# A Three-Helix Minibinder for a Deinococcus S9 Peptidase: Residue by Residue

The chosen site on this target, an S9 family peptidase from Deinococcus (perhaps only one domain of it), sets a mixed chemical problem. Exposed strands offer greasy patches, Leu71 and Val73 in one place and Ala145, Ala146 and Val152 in another. Between them lie polar Ser96, Gln122 and Thr123, and charged Glu90, Arg93 and Arg147 sit close by. A binder must cover the nonpolar parts without leaving the polar and charged ones unsatisfied.

The target's sequence: MLTLTLCSAGQAATSTSPAVHPGQVFREAATGTLFAAQQGNGIDFNLWFDPAGPKAPRLILSRAALPATNLIVGADFGKGNTVYALVQRELTRQRSEQDVFALDRVYGTRTMLFRLSTLGLQTAVGESFRYDPSTDRVVFTASKAARINGQVGMVSSTYSYGPIASKTRTLLKIQ

The starting design is a 73-residue minibinder that lays its third helix along those strands, with helix 1 near Arg147 and helix 2 near Arg93.

The starting binder's sequence: EEEEEEEEEDERIRPILEPLAKVIDKEIDIVEKLAAISNNPDYRKLLYELKFIRRMVTDLIEFLKEEEEEEER

A model of the two together, with the target as the first chain:
């Protein structure tokens, strides 16, 4: 039960303190860490990039910059400066969508890549969301309603979508 | 036969899913108030889980509606 932010802000805290990311950590890599956290005293969780070394974390996706974004569900590093983010957008109380964006962690630009529902999918699990650099595809486990042996329920499968740089992307069911 | 068992089960499930969605909506309202008062990240995590479940309930409702519409055609 630690106040996640400035309780360790003394001069001595800079020498040996581990990096503390106050929200959900999506990915740790040699280049840095992707995590969700509030900005200042606000209650909104935003997507941040904490570069390796002494530089301060940077805000790379604000909920305010993407209206109706309610949750940052997952994130992973792409090639170069790219970060892929899976967000859940609450369009109304009864209607939400999950969208994948490509973000530039240096220049701050963003591009919507796809909406899960346009692929016939409904809900992806955030911890499963990954970018595969060898194929240039995003990989994720997603659930959808289906009938199996006469019973309706939620069925999960693992999908791969890309190549992202291609004009023609395909959805492949892996598992 | 199996199709009769499917239709009987579907008829029992349909009228429950809508009230379930409404209950989850009320839970979301309550947790939103908690998250607005406190910076505790567990309340935001709880809100995420409720919204995730709510989306799944909507997906089930829409699936059954689409099947019903296809059968009527």
């Amino acid at each position: 039960m630690l106040t996640l932010t400035l309780c360790s802000a003394g001069q001595a805290a800079t020498s040996t303190s581990p990096a503390v990311h106050p929200g959900q950590v999506f990915r740790e890599a040699a280049t840095g860490t992707l995590f969700a956290a509030q900005q200042g005293n606000g209650i909104d969780f935003n997507l941040w990039f904490d570069p390796a070394g002494p530089k301060a974390p940077r805000l790379i996706l604000s909920r305010a910059a993407l209206p109706a974004t309610n949750l940052i569900v997952g994130a992973d590093f792409g090639k170069g400066n790219t970060v892929y983010a899976l967000v859940q957008r609450e369009l109304t109380r009864q209607r939400s969508e999950q969208d994948v964006f490509a973000l530039d962690r240096v220049y701050g630009t963003r591009t919507m890549l796809f909406r899960l529902s346009t692929l016939g999918l409904q809900t992806a699990v955030g911890e499963s969301f990954r970018y595969d650099p060898s194929t240039d595809r995003v990989v994720f486990t997603a659930s959808k309603a289906a009938r199996i042996n006469g019973q309706v329920g939620m069925v999960s499968s693992t999908y791969s979508y890309g190549p992202i740089a291609s004009k023609t992307r395909t959805l492949l069911k892996i598992q | 036969e199996e199709e009769e068992e499917e239709e009987e089960e579907d008829e029992r499930i349909r009228p429950i899913l809508e009230p379930l969605a409404k209950v989850i909506d009320k839970e979301i309202d309550i947790v939103e108030k908690l998250a607005a008062i406190s910076n505790n990240p567990d309340y935001r995590k709880l809100l995420y889980e409720l919204k995730f479940i709510r989306r799944m309930v909507t997906d089930l409702i829409e699936f059954l509606k689409e099947e019903e519409e296809e059968e009527e055609r």

Every structure here is a model and every outcome a computed forecast; no laboratory measurement of affinity supports either.

## 1. Positions 44 and 63

The first mutant combined Arg44Leu and Phe63Met, both on helix 3. Arg44 hydrogen-bonded to the backbone of the target's Ile43 and lay against Phe45. Phe63 sat among the target's Ala145, Ala146, Arg147 and Val152.

The result was a predicted loss, and the starting design remained the incumbent. The model could not place either new side chain reliably, so the contacts don't explain the result.

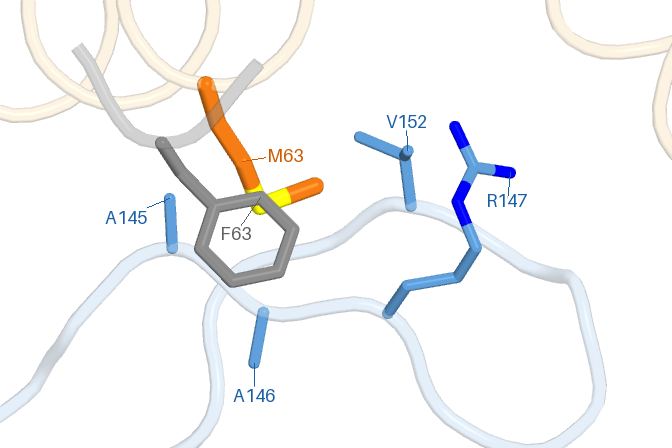
Close-up of Phe63Met, with the old side chain in gray, the new one in orange, and the target's Ala145, Ala146, Arg147 and Val152 in blue. Each close-up shows one of several predicted models, with close polar atoms joined by dashes; the text goes by what most predictions agree on, which may be fewer bonds.

## 2. Positions 44 and 52

This mutant carried Arg44Tyr and Phe52Leu, again on helix 3. Arg44 had the contacts just described; Phe52 rested on the target's Thr123.

The pair was predicted to strengthen binding and became the incumbent. Tyr44 settled against the target's Gly23 and Ile43, while Leu52 moved to Leu71. Nearby, the binder's Tyr48 gained hydrogen bonds to the backbone of Val73 and Gly126. Leu52 probably helps by matching one nonpolar side chain with another, though the two mutations can't be separated.

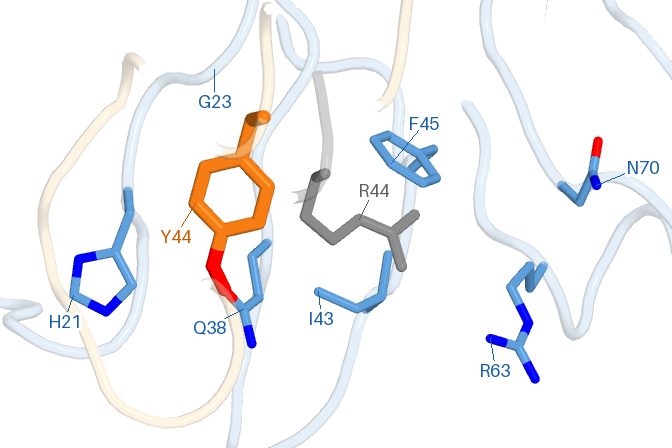
Close-up of Arg44Tyr with the target's His21, Gly23, Gln38, Ile43, Phe45, Arg63 and Asn70.

## 3. Positions 51 and 55

Next came Lys51Arg and Arg55Phe on helix 3. Lys51 hydrogen-bonded to the backbone of the target's Asn70. Arg55 hydrogen-bonded to Ser96 and Thr123 and to the backbone of Ser96 and Gln122.

Predicted affinity decreased, so the incumbent stayed. Arg51 formed a salt bridge with Glu90 but lost the Asn70 bond. Phe55 packed against Gln88, Glu90 and Ser96 with no hydrogen bonds, a likely weakness on so polar a surface.

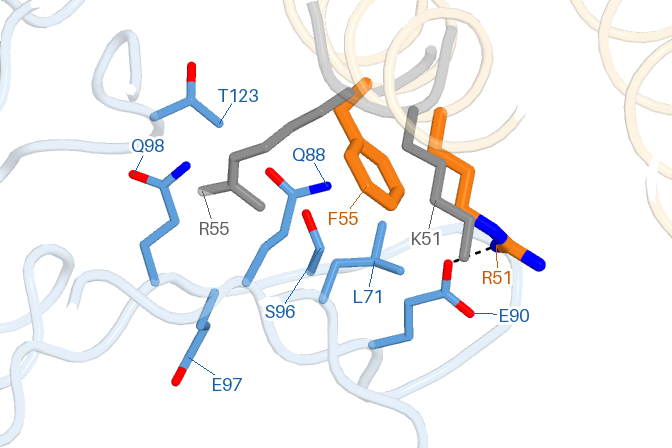
Close-up of Arg55Phe and Lys51Arg with the target's Leu71, Gln88, Glu90, Ser96, Glu97, Gln98 and Thr123.

## 4. Positions 47, 59, 60 and 63

Four helix 3 mutations arrived together: Leu47Val, Asp59Gly, Leu60Gln and Phe63Leu. Leu47 only grazed the target's Ile43. Asp59 packed on Gln122 and hydrogen-bonded to Thr123, Leu60 covered Gly153 and Met154, and Phe63 held its alanine patch.

The mutant came out behind in the prediction and was dropped. The whole pose shifted. Val47 lost touch, Gly59 brushed Gln122 and Ala145, Gln60 kept its neighbors and added Val152, and Leu63 kept only the two alanines. The smaller Leu63 may fill its patch less well, but any of the four could be responsible.

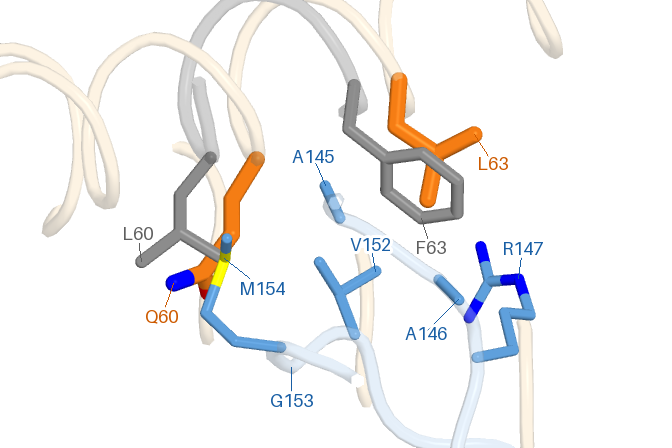
Close-up of Phe63Leu and Leu60Gln with the target's Ala145, Ala146, Arg147, Val152, Gly153 and Met154.

## 5. Positions 52 and 54

Leu52Ala and Arg54Ser were tried on helix 3. Leu52 packed on the target's Leu71, and Arg54 lightly touched Gln94.

The change was predicted to weaken binding, leaving the incumbent in place. Ala52 reached nothing steadily, and Ser54 just brushed Arg93. Alanine is probably too short to cover Leu71.

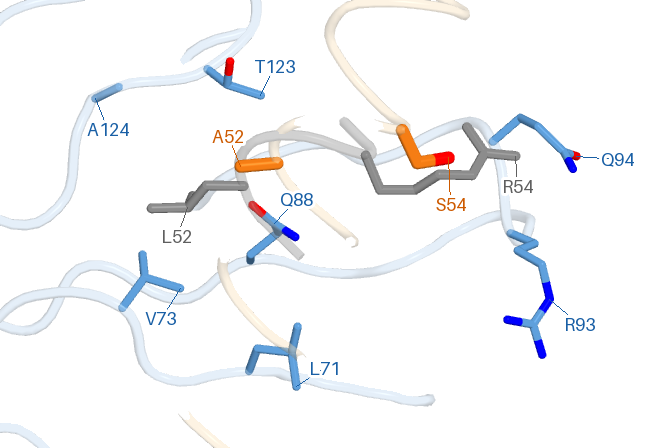
Close-up of Leu52Ala and Arg54Ser with the target's Leu71, Val73, Gln88, Arg93, Gln94, Thr123 and Ala124.

## 6. Positions 6 and 59

Here Glu6Lys on helix 1 joined Asp59Asn on helix 3. Glu6 lay against the target's Gly150; Asp59 packed on Gln122 and hydrogen-bonded to Thr123.

This mutant came out ahead in the prediction and became the incumbent. Asn59 kept both of its predecessor's contacts. Lys6 packed on Arg147 despite their like charges, so the contacts don't account for the gain.

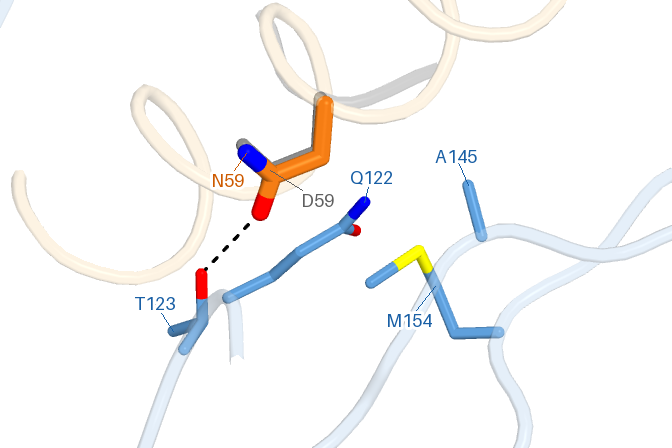
Close-up of Asp59Asn with the target's Gln122, Thr123, Ala145 and Met154.

## 7. Positions 52 and 60

Leu52Phe, which restored the starting residue, was paired with Leu60Ala. Leu52 packed on the target's Leu71 and Val73, and Leu60 on Ala145, Gly153 and Met154.

A large predicted loss followed, and the incumbent survived. Phe52 turned to Thr123 and Val125, while Ala60 merely skimmed Ala145 and Val152. Losing nonpolar bulk at 60 is one plausible cause.

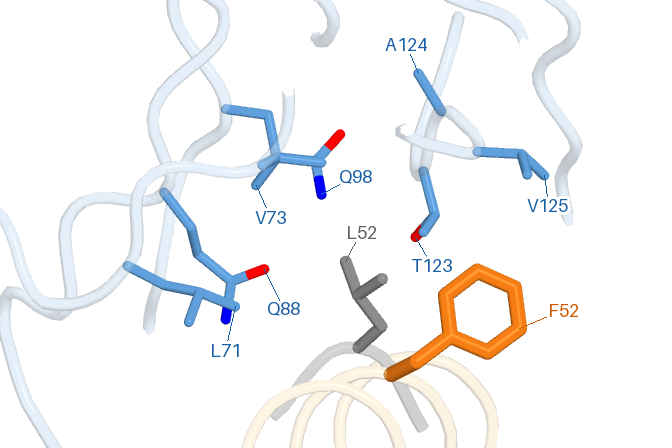
Close-up of Leu52Phe with the target's Leu71, Val73, Gln88, Gln98, Thr123, Ala124 and Val125.

## 8. Positions 39, 54, 60 and 63

This mutant held Asn39Lys in the loop before helix 3, plus Arg54Glu, Leu60Phe and Phe63Glu on the helix. Asn39 packed on the target's His21, and Arg54 grazed Arg93 and Gln94. Leu60 and Phe63 covered the nonpolar surface around Ala145.

Together they were predicted to destabilize the complex severely, and they were discarded. None of the new side chains could be placed with confidence. A charged Glu63 is a poor match for alanines and a valine, which may have contributed.

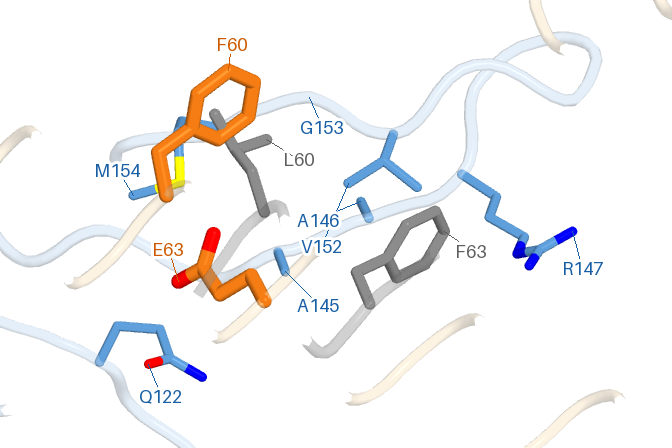
Close-up of Phe63Glu and Leu60Phe with the target's Gln122, Ala145, Ala146, Arg147, Val152, Gly153 and Met154.

## 9. Positions 36 and 45

Ala36Asn on helix 2 and Lys45Ser on helix 3 altered two peripheral residues. The binder's Ala36 skimmed the target's Gln38, Asn41 and Ile43; Lys45 skimmed Gly23 and Gln24.

Predicted affinity decreased, and the incumbent was kept. Asn36 still made only light contacts, Ser45 made none that lasted, and Lys51 lost a backbone hydrogen bond to Gln88. Such small changes explain little.

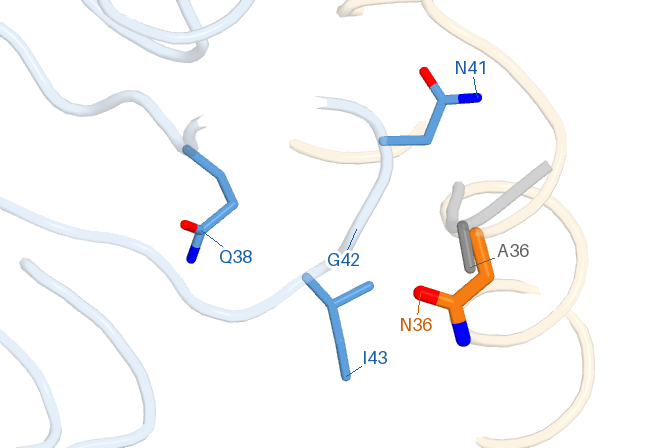
Close-up of Ala36Asn with the target's Gln38, Asn41, Gly42 and Ile43.

## 10. Positions 10 and 55

Asp10Asn on helix 1 accompanied Arg55His on helix 3. Asp10 formed a salt bridge with the target's Arg147, and Arg55 had its network around Ser96, Gln122 and Thr123.

The outcome was a predicted gain, making this mutant the incumbent. Asn10 exchanged the salt bridge for a hydrogen bond to Arg147. His55 packed on Gln88, Ser96, Glu97, Gln98 and Thr123 and still hydrogen-bonded to Ser96 and the backbone of Gln122. An aromatic ring that is also polar probably suits this spot.

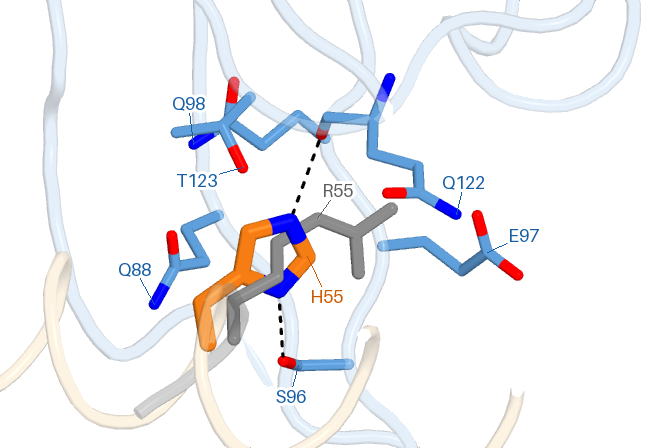
Close-up of Arg55His with the target's Gln88, Ser96, Glu97, Gln98, Gln122 and Thr123.

## 11. Positions 6 and 64

Lys6Val on helix 1 was combined with Leu64Gly on helix 3. Lys6 packed on the target's Arg147, and Leu64 on Val152.

The pair was predicted to weaken binding greatly, so neither was carried forward. Val6 packed on Arg147 and Gly150, but Gly64 touched nothing steadily and Asn10 lost its bond to Arg147. Glycine has no side chain to cover Val152, a possible part of the loss.

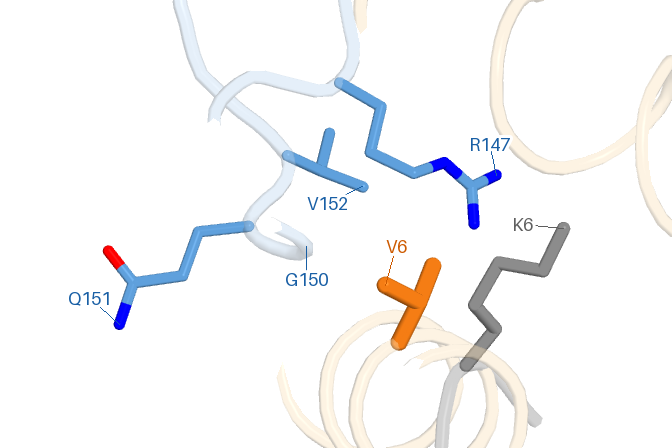
Close-up of Lys6Val with the target's Arg147, Gly150, Gln151 and Val152.

## 12. Positions 9, 44, 52 and 63

Glu9Gly on helix 1 came with Tyr44Phe, Leu52Val and Phe63Leu on helix 3. Glu9 made a salt bridge with the target's Arg147 and a hydrogen bond to the backbone of Val152. Tyr44 packed on Gly23, Gln24, Ala36 and Phe45, Leu52 on Leu71 and Val73, and Phe63 on its usual patch.

The mutant fell far behind in the prediction, and the incumbent stood. Gly9 barely met Gln151, Phe44 kept only Gln38, and Val52 had just glancing contacts. Leu63 retained all of Phe63's neighbors. Removing the negative charge opposite Arg147 may have hurt, but the blame can't be divided.

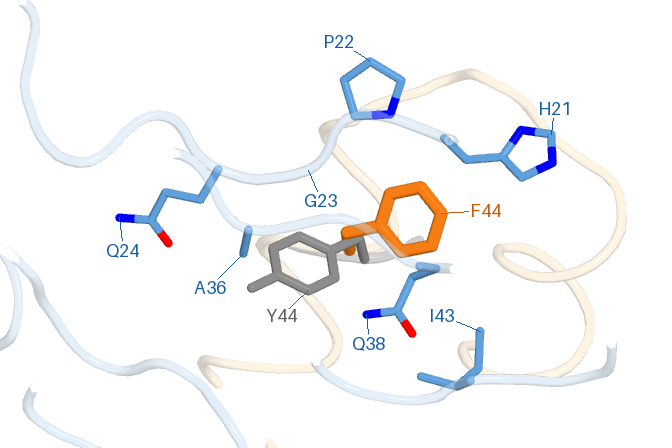
Close-up of Tyr44Phe with the target's His21, Pro22, Gly23, Gln24, Ala36, Gln38 and Ile43.

## 13. Positions 13, 25, 39 and 58

Ile13Asp, Asp25Gln, Asn39Pro and Thr58Leu were spread across the binder. Ile13, in a loop, touched nothing steadily. Asp25 on helix 2 had a salt bridge with the target's Arg93, loop residue Asn39 packed on His21, and Thr58 on helix 3 packed on Gln94.

The set was predicted to strengthen binding and became the incumbent. Asp13 stayed free of the target, and Gln25 gave up its salt bridge for a light touch. Pro39 packed on both His21 and Gln38, and Leu58 remained on Gln94. Pro39's added contact may help, but no single mutation can claim the gain.

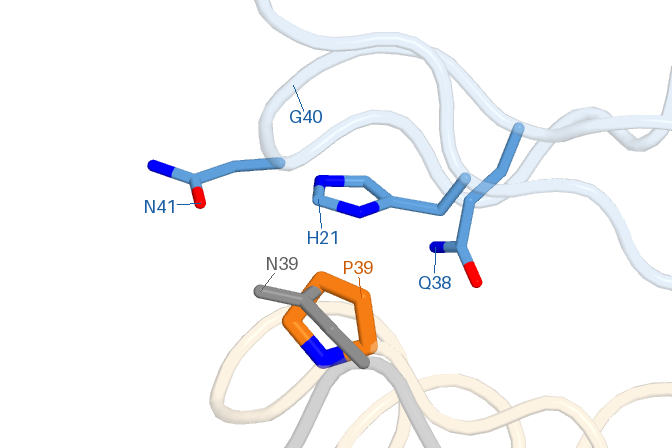
Close-up of Asn39Pro with the target's His21, Gln38, Gly40 and Asn41.

## 14. Positions 56 and 64

Met56Gln and Leu64Thr followed on helix 3. Met56 packed on the target's Thr123, while Leu64 grazed Arg147 and Val152.

Predicted affinity was essentially unchanged, so the incumbent was retained. Gln56 still packed on Thr123, and Thr64 still brushed Val152. With contacts this similar, a level result is unsurprising.

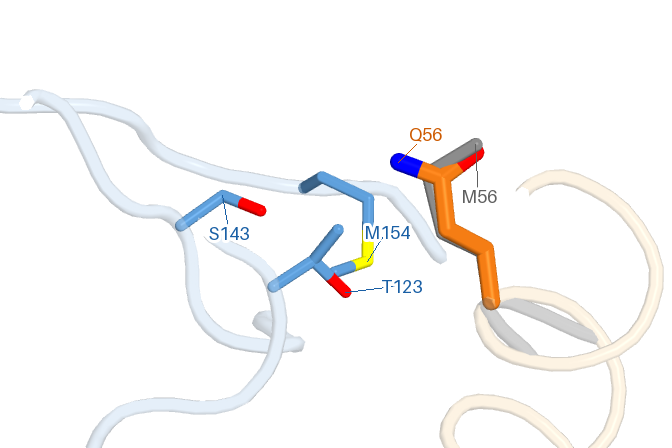
Close-up of Met56Gln with the target's Thr123, Ser143 and Met154.

## 15. Positions 54 and 60

Arg54Lys and Leu60Phe were tested together on helix 3. Arg54 now formed a salt bridge with the target's Glu90 and a hydrogen bond to the backbone of Arg93. Leu60 packed on Met154.

The prediction showed no real change, and the incumbent held. Lys54 preserved the salt bridge, probably because it keeps the positive charge. Phe60 spread over Ala145, Val152, Gly153 and Met154 without an overall gain.

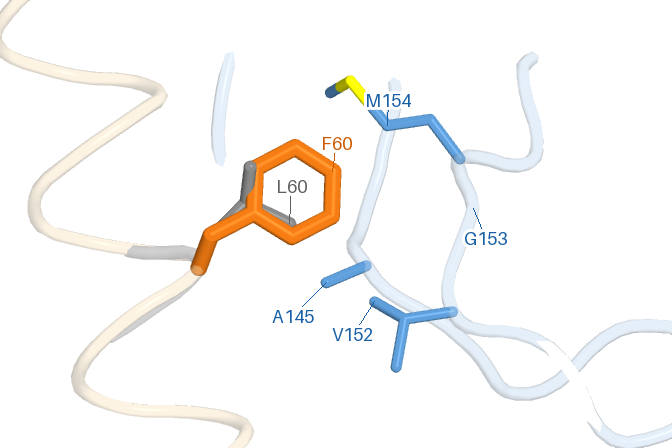
Close-up of Leu60Phe with the target's Ala145, Val152, Gly153 and Met154.

## 16. Positions 40 and 54

Asn40Ile in the loop was joined by Arg54Met on helix 3. Asn40 lightly touched the target's Gln38; Arg54 had its bonds to Glu90 and Arg93.

This came out behind in the prediction and was not adopted. Ile40 found no steady partner, and Met54 only grazed Arg93. Uncharged methionine cannot replace the salt bridge with Glu90, a likely contributor.

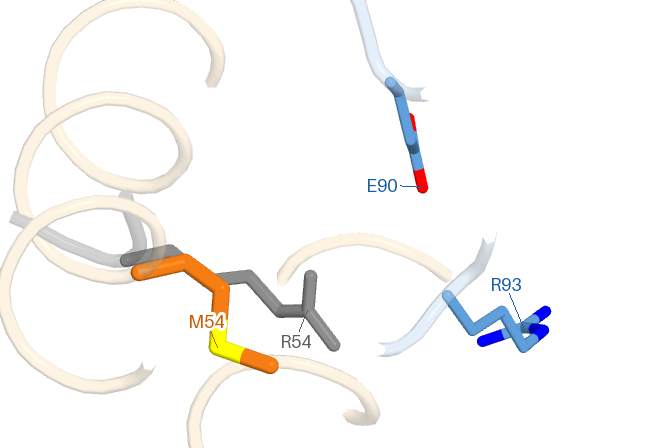
Close-up of Arg54Met with the target's Glu90 and Arg93.

## 17. Positions 48 and 55

Tyr48Met and His55Lys changed two central helix 3 residues. Tyr48 packed on the target's Leu71 and Val73 and hydrogen-bonded to Val73's backbone. His55 packed on five residues and hydrogen-bonded to Ser96, Thr123 and the backbone of Gln122.

The mutant was predicted to destabilize the complex, so the incumbent was left unchanged. Met48 packed on Gln24 and Leu71, losing Val73. Lys55 kept backbone bonds to Ser96 and Gln122 but lost Thr123. Methionine lacks tyrosine's hydroxyl and lysine lacks histidine's ring, either of which could matter.

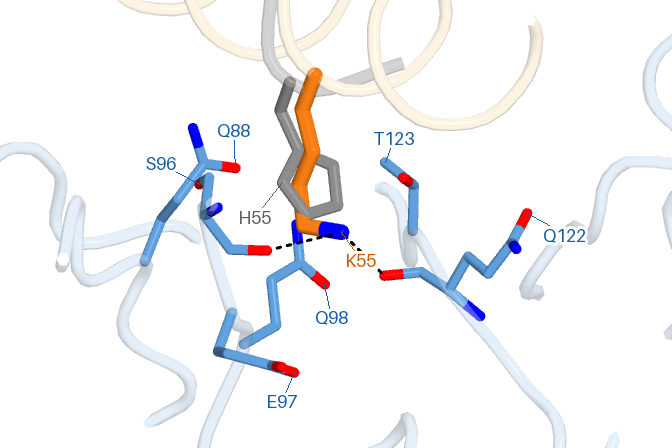
Close-up of His55Lys with the target's Gln88, Ser96, Glu97, Gln98, Gln122 and Thr123.

## What this target wants from a binder

The overall best is the mutant from trial 13, predicted to bind far better than the starting design.

The final binder's sequence: EEEEEKEEENERDRPILEPLAKVIQKEIDIVEKLAAISPNPDYYKLLYELKLIRHMVLNLIEFLKEEEEEEER

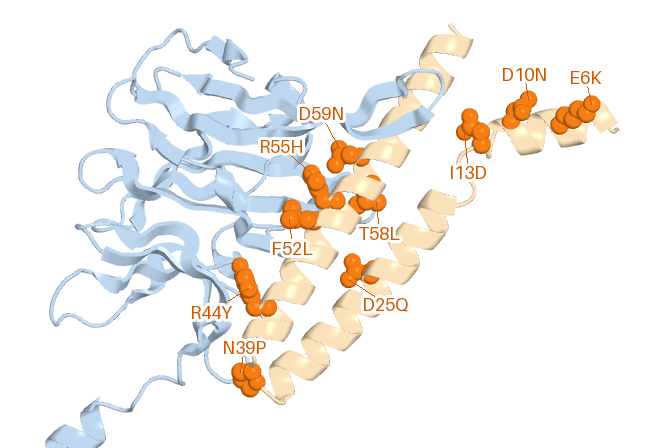
The whole final complex, with the target in pale blue, the binder in pale orange, and the side chains that differ from the start as orange spheres.

Helix 3 carries most of the modelled interface. At 52, the predictions favor leucine against the target's Leu71 and Thr123; alanine, valine and phenylalanine all appeared in losing mutants. At 55, they favor histidine, which is both aromatic and polar, over phenylalanine or lysine. Tyrosine looks best at 44 and worth keeping at 48.

Position 63 calls for a large nonpolar side chain, with phenylalanine the safest choice beside Ala145, Ala146 and Val152. Position 60 also seems to need nonpolar bulk: phenylalanine was tolerated once, while alanine and glutamine went with losses. At 54, a positive charge facing Glu90 is favored, and lysine can stand in for arginine.

Around the edges, asparagine at 59, proline at 39 and leucine at 58 belong to the best design, as do lysine at 6 and asparagine at 10 near Arg147. Their separate worth is untested. What to avoid is clearer: shrinking the side chains that cover nonpolar strands, placing a negative charge at 63, and giving up the positive charge at 54. Most of these mutations were tried in company, so each lesson is a well-supported guess rather than a proven rule.